A nanobody on the tail-end phenylalanine of a DUF2750 protein

A phenylalanine, the last residue of the target chain shown here, is the landmark of this site: a large aromatic ring in a loop, with the binder gathered around it. The target is a DUF2750 domain-containing protein from Reinekea, and the binder is a nanobody. The poses and the rankings alike came from computation, and no experiment has yet tested them. Residue numbers run straight along each chain rather than following an antibody scheme.

Target sequence: MSNPNPYQHLEQLDSQERYEYLVETALEQQEIWILSDNKGFVLLNSEDGDCLPIWPHKECAQQWVHGDWKACEPQSIDLNAWQTRWVPGLTEDQVVVAVFPNRQEEAIVVNPSDIDDDLSNAMSF
Starting binder sequence: EVQLVESGGGLVQTGDSLRLSCAASGSSLIPFLMAWFRQAPGKQRELVARVTSSGSTDYADFAKVRFTISRDTAKQTVYLQMSSLRPEDTAVYYCAVKLFLKPYWGQGTQVTVSS

Here is the predicted structure of the unmutated complex.
Amino acid sequence: MSNPNPYQHLEQLDSQERYEYLVETALEQQEIWILSDNKGFVLLNSEDGDCLPIWPHKECAQQWVHGDWKACEPQSIDLNAWQTRWVPGLTEDQVVVAVFPNRQEEAIVVNPSDIDDDLSNAMSF
Amino acid sequence: EVQLVESGGGLVQTGDSLRLSCAASGSSLIPFLMAWFRQAPGKQRELVARVTSSGSTDYADFAKVRFTISRDTAKQTVYLQMSSLRPEDTAVYYCAVKLFLKPYWGQGTQVTVSS
């Protein structure tokens, strides 16, 4: 399942810029992307706890479908479901969010509610 | 460094039309949000209209009928078409953009509407 990624130029952005891009893109598209398999959604494990990676576009998430994640597929989460169901659930489970990791696995990691705050403020000056 | 250059202001008569333009330069990236604000003497700066990179628009109540915001296809220039101008529209009009959630402001262009 290897299509060219029309968003590969975004890999040149730093982690803060990728975070801000994700927030803006989620508002425009009304969706966020994760990876899932037949057992559920994929988490990264770290010394600091479980971490949900999220992406702004299907094609960005698709780049991670290889190796240990070869059985996974991108799944969209509509922005309303993200804000009303996922953020509370992730918060209760103490799962943090890795926003738009690059190929070097660098990403800003935030609490799910931090994303909600930025979504709420993005249209303001 | 993002720079904004407004143009199109001036002195006009009641009932006239005027088109403001604002060009954003200094970044190759497309701003998420572009907007016009205005500030009349002794008043707070207020939103006139805003437009997203996908074309979604939002207007202040006073602007909904008489003003139209638009962006060109290159997505680095924003316009405000003002029609049926009134003396209460007299203000400094400011271009604003948001890129990577950070706001940038122009220096403003004066619009004066005479009776």
């Amino acid at each position: 399942m290897s299509n060219p990624n029309p968003y590969q130029h975004l890999e040149q952005l730093d982690s803060q810029e990728r975070y801000e891009y994700l927030v803006e893109t989620a508002l425009e598209q009304q969706e966020i992307w994760i990876l899932s398999d037949n057992k559920g959604f994929v988490l990264l494990n770290s010394e600091d706890g479980d971490c949900l990676p999220i992406w702004p576009h299907k094609e960005c998430a698709q780049q991670w479908v290889h190796g240990d994640w070869k059985a996974c597929e991108p799944q969209s989460i509509d922005l309303n479901a993200w804000q009303t169901r996922w953020v509370p659930g992730l918060t209760e489970d103490q799962v943090v969010v890795a926003v738009f990791p690059n190929r070097q696995e660098e990403a800003i990691v935030v609490n799910p509610s931090d994303i909600d705050d930025d979504l709420s403020n993005a249209m303001s000056f | 460094e993002v720079q904004l250059v407004e143009s199109g202001g001036g002195l006009v008569q009641t009932g006239d039309s005027l088109r403001l333009s604002c060009a954003a330069s200094g970044s190759s990236l497309i701003p998420f949000l572009m907007a016009w604000f205005r500030q009349a003497p002794g008043k707070q700066r207020e939103l006139v209209a805003r437009v997203t990179s996908s074309g979604s628009t939002d207007y202040a109540d006073f602007a909904k009928v008489r003003f139209t915001i638009s962006r060109d296809t290159a997505k680095q220039t924003v316009y405000l078409q003002m029609s049926s101008l009134r003396p209460e529209d007299t203000a400094v009009y400011y271009c604003a953009v948001k890129l990577f959630l950070k706001p940038y402001w122009g220096q403003g262009t004066q619009v004066t509407v005479s009776s």

That phenylalanine is F125. In the starting model, the binder's L33, A35, F37, A96, K98 and W105 all lay against it. Beside it, target residues N121 to S124 met the binder's R50, T52 and K98. Along the neighboring helix, which carries the acids E17, E20, E24 and E28, sat the binder's F32, S53, F100 and L101. The starting design was the first parent sequence.

Trial 1. The edits were F32W in CDR1 and L101V in CDR3. F32 had packed against the target's E24, L27, E28, A122 and M123. L101 had lain on E20, V23, E24 and A122, with its backbone hydrogen-bonded to E24. Mutant: F32W, L101V; predicted classification: strongly affinity-reducing. The parent sequence stayed. The model gave neither new residue a trustworthy position. Tryptophan is bulkier than phenylalanine, so crowding is one possible reason.

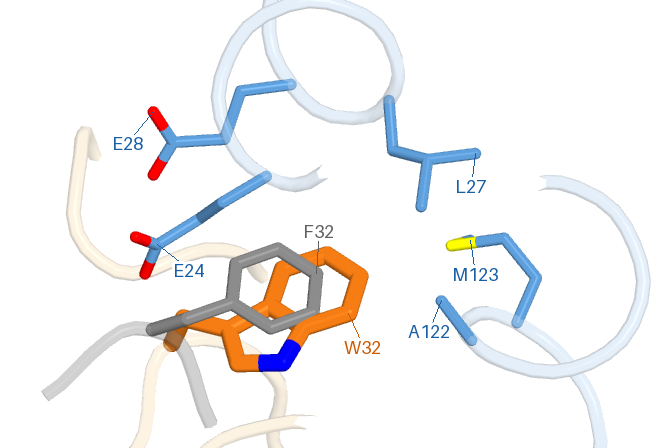
Close-up of F32W near target residues E24, L27, E28, A122 and M123, with the old side chain gray, the new one orange and the target blue. In every panel, a dashed line is a polar contact in that particular model; the description keeps to bonds found in a majority of the models.

Trial 2. The edits were L29S in CDR1 and K98E in CDR3. L29 had only grazed the target's L13. The K98 side chain had hydrogen-bonded to the backbone of N121, A122 and S124 and rested on A122 and F125. With L29S and K98E in place, the binder was predicted to underperform the parent sequence by a wide margin, so neither edit was kept. No reliable pose emerged. Glutamate is shorter than lysine and opposite in charge, so it was probably a poor stand-in at 98.

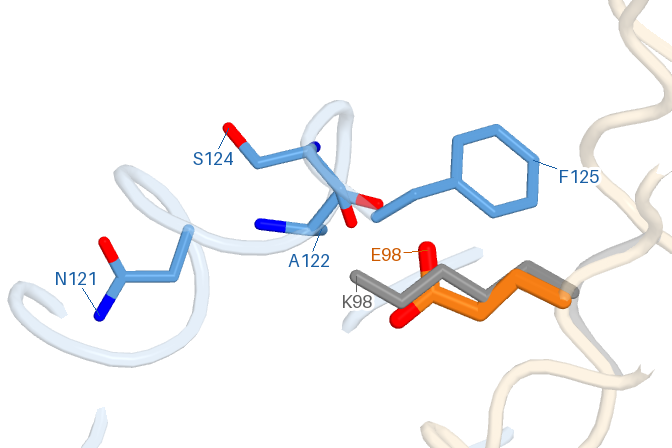
Close-up of K98E laid onto the earlier design's pose, near target residues N121, A122, S124 and F125.

Trial 3. The edits were L101R and P103L, both in CDR3. L101 had its packing on E20, V23, E24 and A122 and its backbone bond to E24, while P103 had just brushed F125. So, the L101R, P103L variant versus the parent sequence: the variant was predicted to bind far weaker. The parent sequence stood. The new contacts could not be read with confidence. Arginine's charge may have sat badly beside V23 and A122, although the nearby acids might have been expected to welcome it.

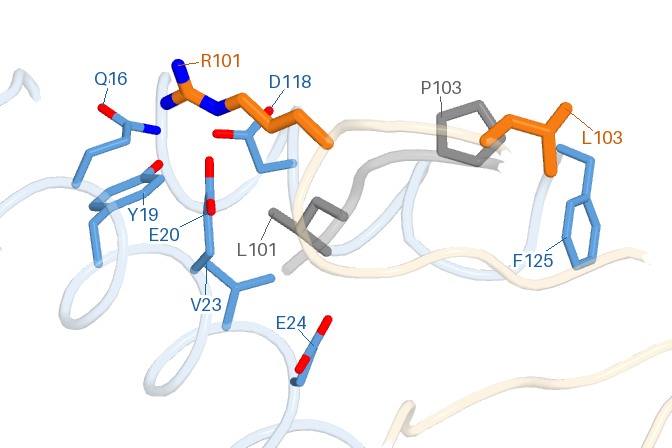
Close-up of L101R and P103L laid onto the earlier design's pose, with target residues including E20, V23, E24 and F125.

Trial 4. The edits were L29I in CDR1 and K102T in CDR3. L29 had touched L13 lightly, and K102 had done the same to E20. Mutant: L29I, K102T; predicted classification: affinity-neutral. The parent sequence was left unchanged. Neither new side chain held a steady contact. Since the old ones had offered so little, there was probably little to lose.

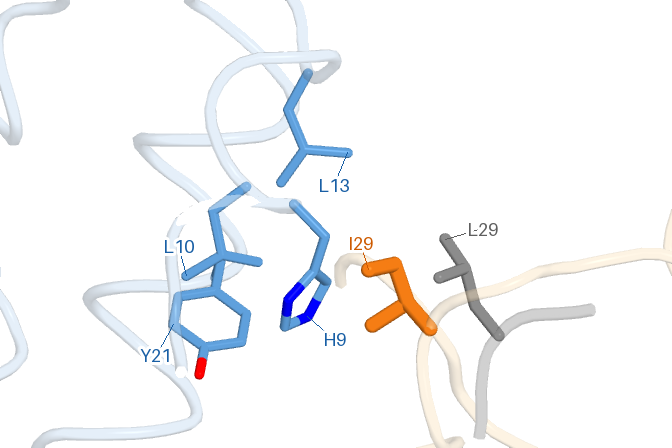
Close-up of L29I near target residues H9, L10, L13 and Y21.

Trial 5. The edits were L99V and F100L, neighbors in CDR3. L99 had skimmed E24. F100 had packed on L13, E17 and E20, with a backbone hydrogen bond to E24. With L99V and F100L in place, the binder was predicted to outperform the parent sequence by a wide margin, and both edits were carried forward. V99 still skimmed E24. L100 kept the backbone bond and now lay on E17 and Y21, while K98 lost its bond to the backbone of N121. The smaller leucine may have fitted better than the phenylalanine ring, but the contact list alone does not explain so large a gain.

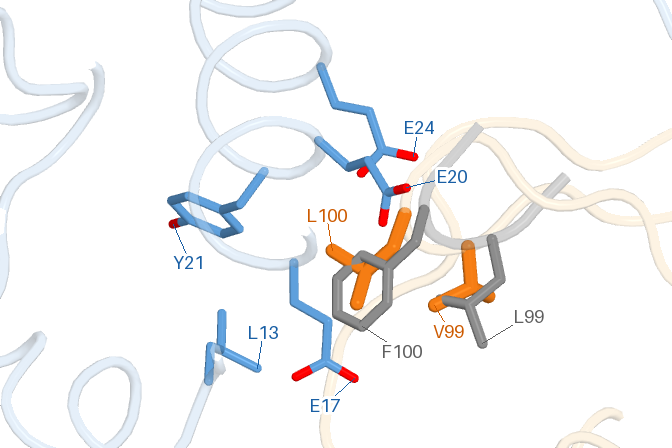
Close-up of F100L and L99V near target residues L13, E17, E20, Y21 and E24.

Trial 6. The edits were F32L in CDR1 and A96T in CDR3. F32 had covered E24, L27, E28, A122 and M123, and A96 had sat against F125. So, the F32L, A96T variant versus the parent sequence: the variant was predicted to bind far weaker. Neither edit was adopted. The model could not place either residue dependably. Leucine lacks the aromatic ring of phenylalanine, which may have mattered at 32, but the trial cannot separate that from A96T.

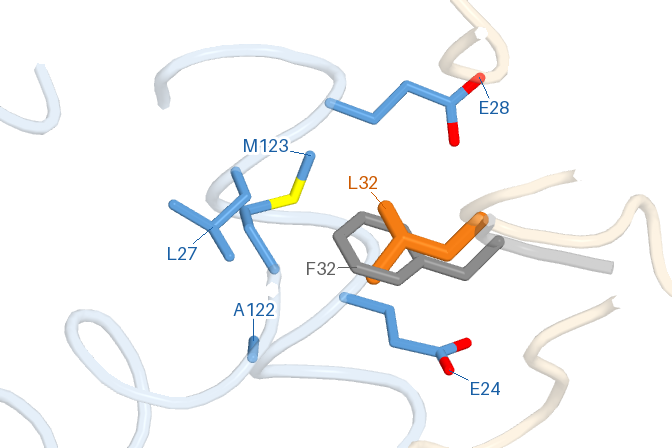
Close-up of F32L near target residues E24, L27, E28, A122 and M123.

Trial 7. The edits were I30T in CDR1 and S54A in CDR2. Neither old residue had made a steady contact with the target. Mutant: I30T, S54A; predicted classification: affinity-enhancing. Both edits joined the parent sequence. T30 still made no steady contact, A54 came lightly against E28, and K98 regained its bond to the backbone of N121. These are small changes, and they leave the source of the gain open.

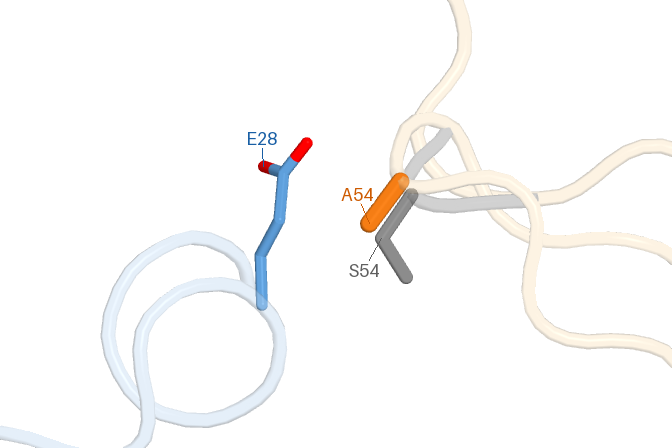
Close-up of S54A near target residue E28.

Trial 8. The edits were S53T in CDR2 and L100H in CDR3. S53 had hydrogen-bonded to E28. L100, in the new parent sequence, had packed on E17, E20 and Y21, with its backbone bonded to E24. With S53T and L100H in place, the binder was predicted to underperform the parent sequence by a wide margin, and it was set aside. T53 only grazed E28, and H100 kept E20 alone. L101 lost its backbone bond to E24 and its packing on E24 and A122. Histidine is more polar than leucine, which may have weakened the hold on Y21.

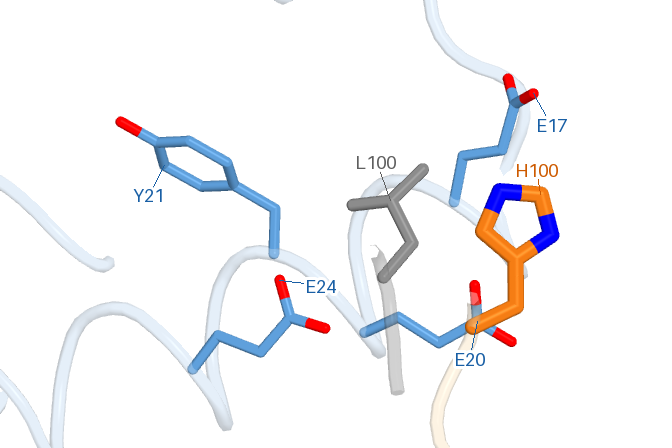
Close-up of L100H near target residues E17, E20, Y21 and E24.

Trial 9. The edits were S28T in CDR1 and T57A in CDR2. Neither old residue had reached the target steadily. So, the S28T, T57A variant versus the parent sequence: the two were predicted to bind about the same. The parent sequence stayed as it was. The new residues made no steady contact either, which agrees with the flat result.

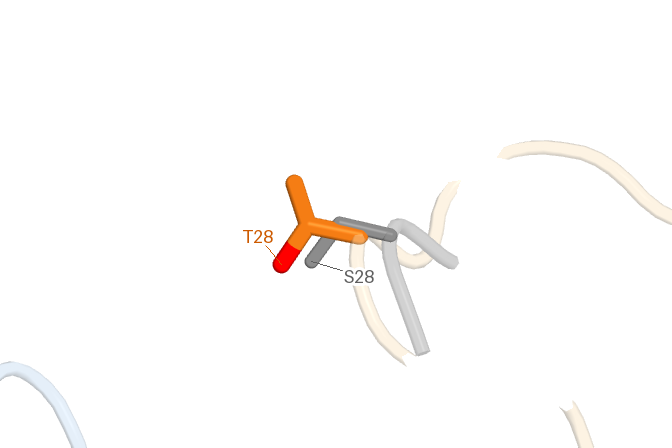
Close-up of S28T, with no target residue close enough to be drawn.

Trial 10. The edits were L33F in CDR1 and R50Q in CDR2. L33 had packed on M123 and F125. R50 had lain on M123, its side chain hydrogen-bonded to that residue's backbone. Mutant: L33F, R50Q; predicted classification: strongly affinity-reducing. The parent sequence held. F33 kept both of its contacts and P103 gained packing on F125, but Q50 had no steady contact. T52 also left M123, and K98 lost its bond at N121. Glutamine is shorter than arginine and uncharged, so it may have failed to replace what R50 did.

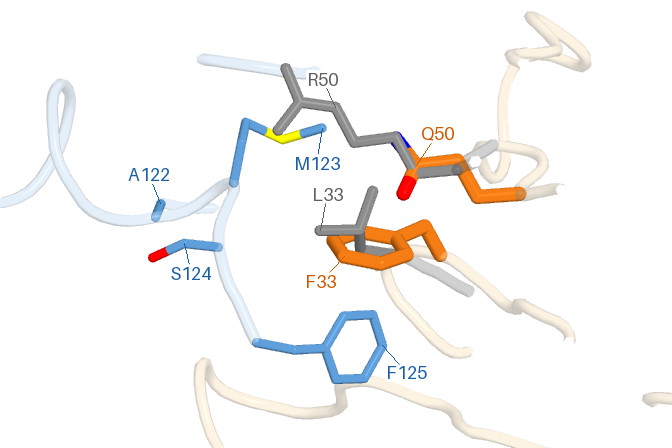
Close-up of L33F and R50Q near target residues A122, M123, S124 and F125.

Trial 11. The edits were S53D in CDR2 and K98P in CDR3. S53 had its hydrogen bond to E28. K98 had bonded to the backbone of N121, A122 and S124 and packed on F125. With S53D and K98P in place, the binder was predicted to underperform the parent sequence by a wide margin, and the edits were dropped. No dependable contacts could be assigned. Proline's side chain cannot form hydrogen bonds as lysine's does, a likely part of the loss.

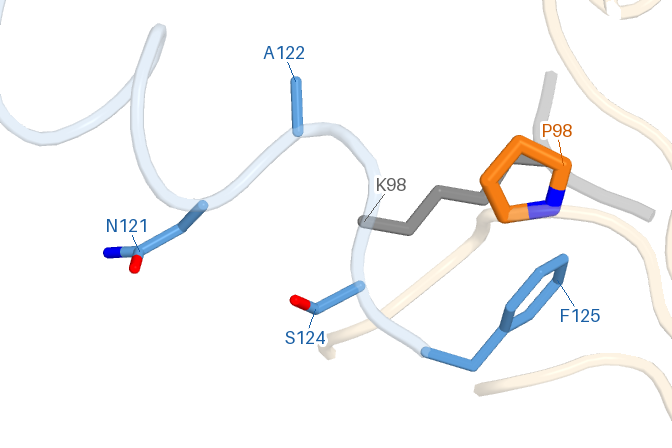
Close-up of K98P laid onto the earlier design's pose, near target residues N121, A122, S124 and F125.

Trial 12. The edits were L29F and F32Y, both in CDR1. L29 had lightly touched L10 and L13, and F32 had packed on E24, L27, A122 and M123. So, the L29F, F32Y variant versus the parent sequence: the variant was predicted to bind far weaker. The parent sequence remained. F29 actually gained packing on L10, L13 and Y21. Y32 held E24, L27 and M123 and added E28, but lost A122. Meanwhile L100 came away from E17 and E20. The larger ring at 29 may have displaced L100.

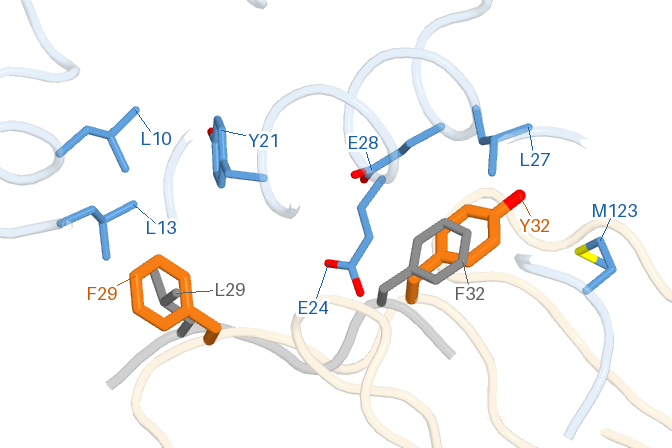
Close-up of F32Y and L29F, with target residues including L10, L13, Y21, E24, L27 and M123.

Trial 13. The edits were F32W in CDR1, seen before with a different partner, and L101E in CDR3. F32 had packed on E24, L27, A122 and M123, and L101 on E20, V23, E24 and A122, with its backbone bond to E24. Mutant: F32W, L101E; predicted classification: strongly affinity-reducing. Neither edit was kept. The model offered no firm placement. A glutamate at 101 would have brought negative charge toward E20 and E24, so repulsion is a fair suspicion.

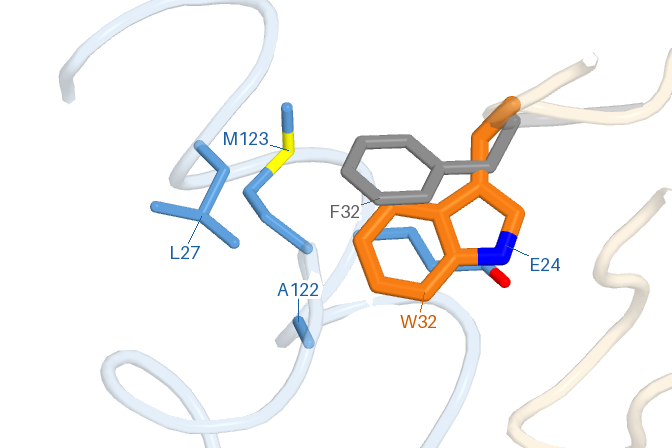
Close-up of F32W laid onto the earlier design's pose, near target residues E24, L27, A122 and M123.

Trial 14. The edits were F32L in CDR1 and L101M in CDR3, replacing the same two residues with the same contacts as in the previous trial. With F32L and L101M in place, the binder was predicted to underperform the parent sequence by a wide margin, and the parent sequence stayed. M101 kept every contact of the old leucine. L32 kept E24 and M123 but lost L27 and A122. R50 lost its packing on M123, K98 lost its bond at N121, and P103 gained F125. The smaller, non-aromatic leucine at 32 is the likelier culprit, though the pair was never split.

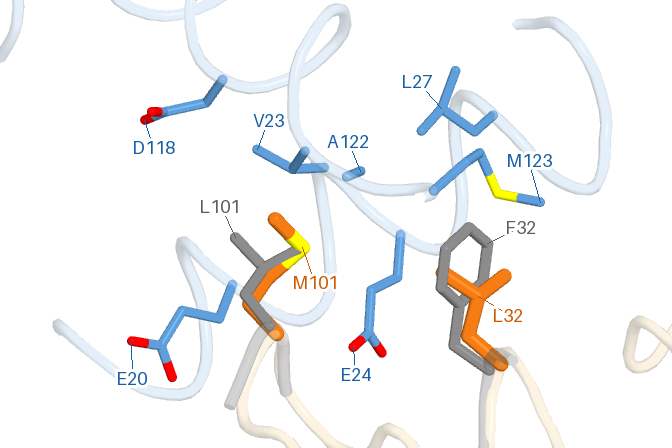
Close-up of L101M and F32L, with target residues including E20, V23, E24, L27, A122 and M123.

Trial 15. The edits were A54S, which restored the original serine, and S56I, both in CDR2. A54 had brushed E28, and S56 had touched nothing steadily. So, the A54S, S56I variant versus the parent sequence: the two were predicted to bind about the same. Nothing was carried forward. S54 still brushed E28, I56 stayed without steady contact, and K98 lost its bond to the backbone of N121. Contacts this slight at 54 and 56 probably carried little weight.

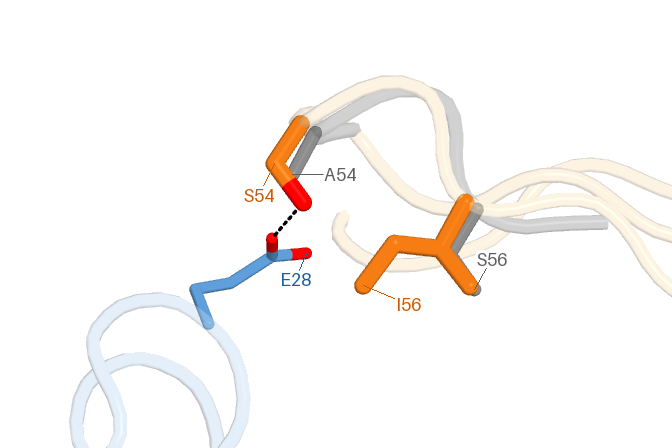
Close-up of A54S and S56I near target residue E28.

Trial 16. The edits were S53A in CDR2 and L100P in CDR3. S53 had hydrogen-bonded to E28, and L100 had packed on E17, E20 and Y21, with a backbone bond to E24. Mutant: S53A, L100P; predicted classification: strongly affinity-reducing. The parent sequence was retained. The new contacts were too uncertain to read. Alanine has no hydroxyl, so the bond from 53 to E28 could not survive, which may account for part of the drop.

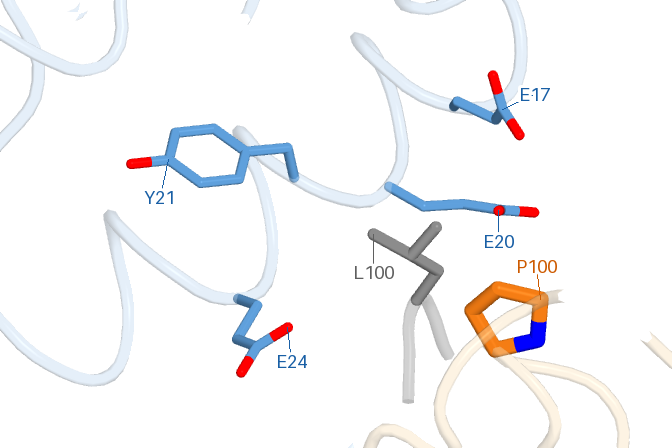
Close-up of L100P near target residues E17, E20, Y21 and E24.

Trial 17. The edits were L100A and L101H, side by side in CDR3. L100 had its packing on E17, E20 and Y21, L101 had its own on E20, V23, E24 and A122, and both had backbone bonds to E24. With L100A and L101H in place, the binder was predicted to underperform the parent sequence by a wide margin, and it was not adopted. No convincing pose came back. Alanine is much smaller than leucine, so lost packing at 100 is a plausible reason.

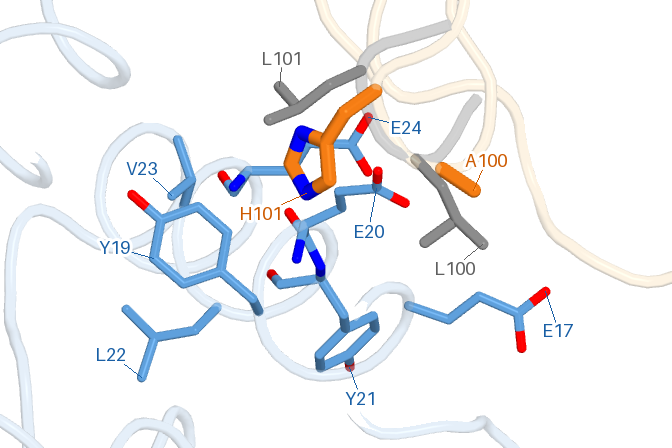
Close-up of L101H and L100A laid onto the earlier design's pose, with target residues including E17, E20, Y21, V23 and E24.

The best design overall was therefore the parent sequence left by trial 7, which carried L99V, F100L, I30T and S54A. It was predicted to bind far better than the starting design, and its modelled interface was held with moderate confidence.

Final binder sequence: EVQLVESGGGLVQTGDSLRLSCAASGSSLTPFLMAWFRQAPGKQRELVARVTSAGSTDYADFAKVRFTISRDTAKQTVYLQMSSLRPEDTAVYYCAVKVLLKPYWGQGTQVTVSS

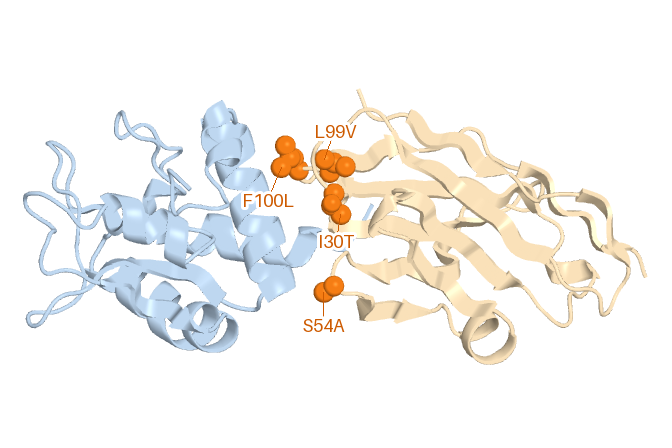
The whole final complex, with the target pale blue, the binder pale orange and the side chains that differ from the start shown as orange spheres.

What did the predictions favor against this target? At 32 they favored phenylalanine: tryptophan, leucine and tyrosine all came out far worse, though always beside a second edit. At 101 they favored leucine, with valine, arginine, glutamate, methionine and histidine all in losing pairs. Methionine kept the contacts, so its own share of the blame is unclear. At 100 they favored a mid-sized greasy side chain. Leucine arrived with the largest gain, shared with L99V, while histidine, proline and alanine appeared in large losses.

Around the target's tail, the predictions favored a long, positively charged side chain at 98 and at 50, where each reached the target's backbone. The bond from K98 to N121 alone was a poor guide, since it vanished in a large gain and in a neutral trial. Small or greasy residues at 33, 35 and 96 suited F125, although 35 was never tested and 33 and 96 were tested only in pairs. Serine at 53 looked worth keeping for its bond to E28, and an acid there would face another acid, but its edits never stood alone.

Positions 28, 56, 57 and 102 tolerated the changes tried. Position 29 accepted isoleucine, but a bulky ring there was risky. The things to avoid, on these predictions, are negative charge facing the acidic helix, lost aromaticity at 32, and short or uncharged replacements for K98 and R50.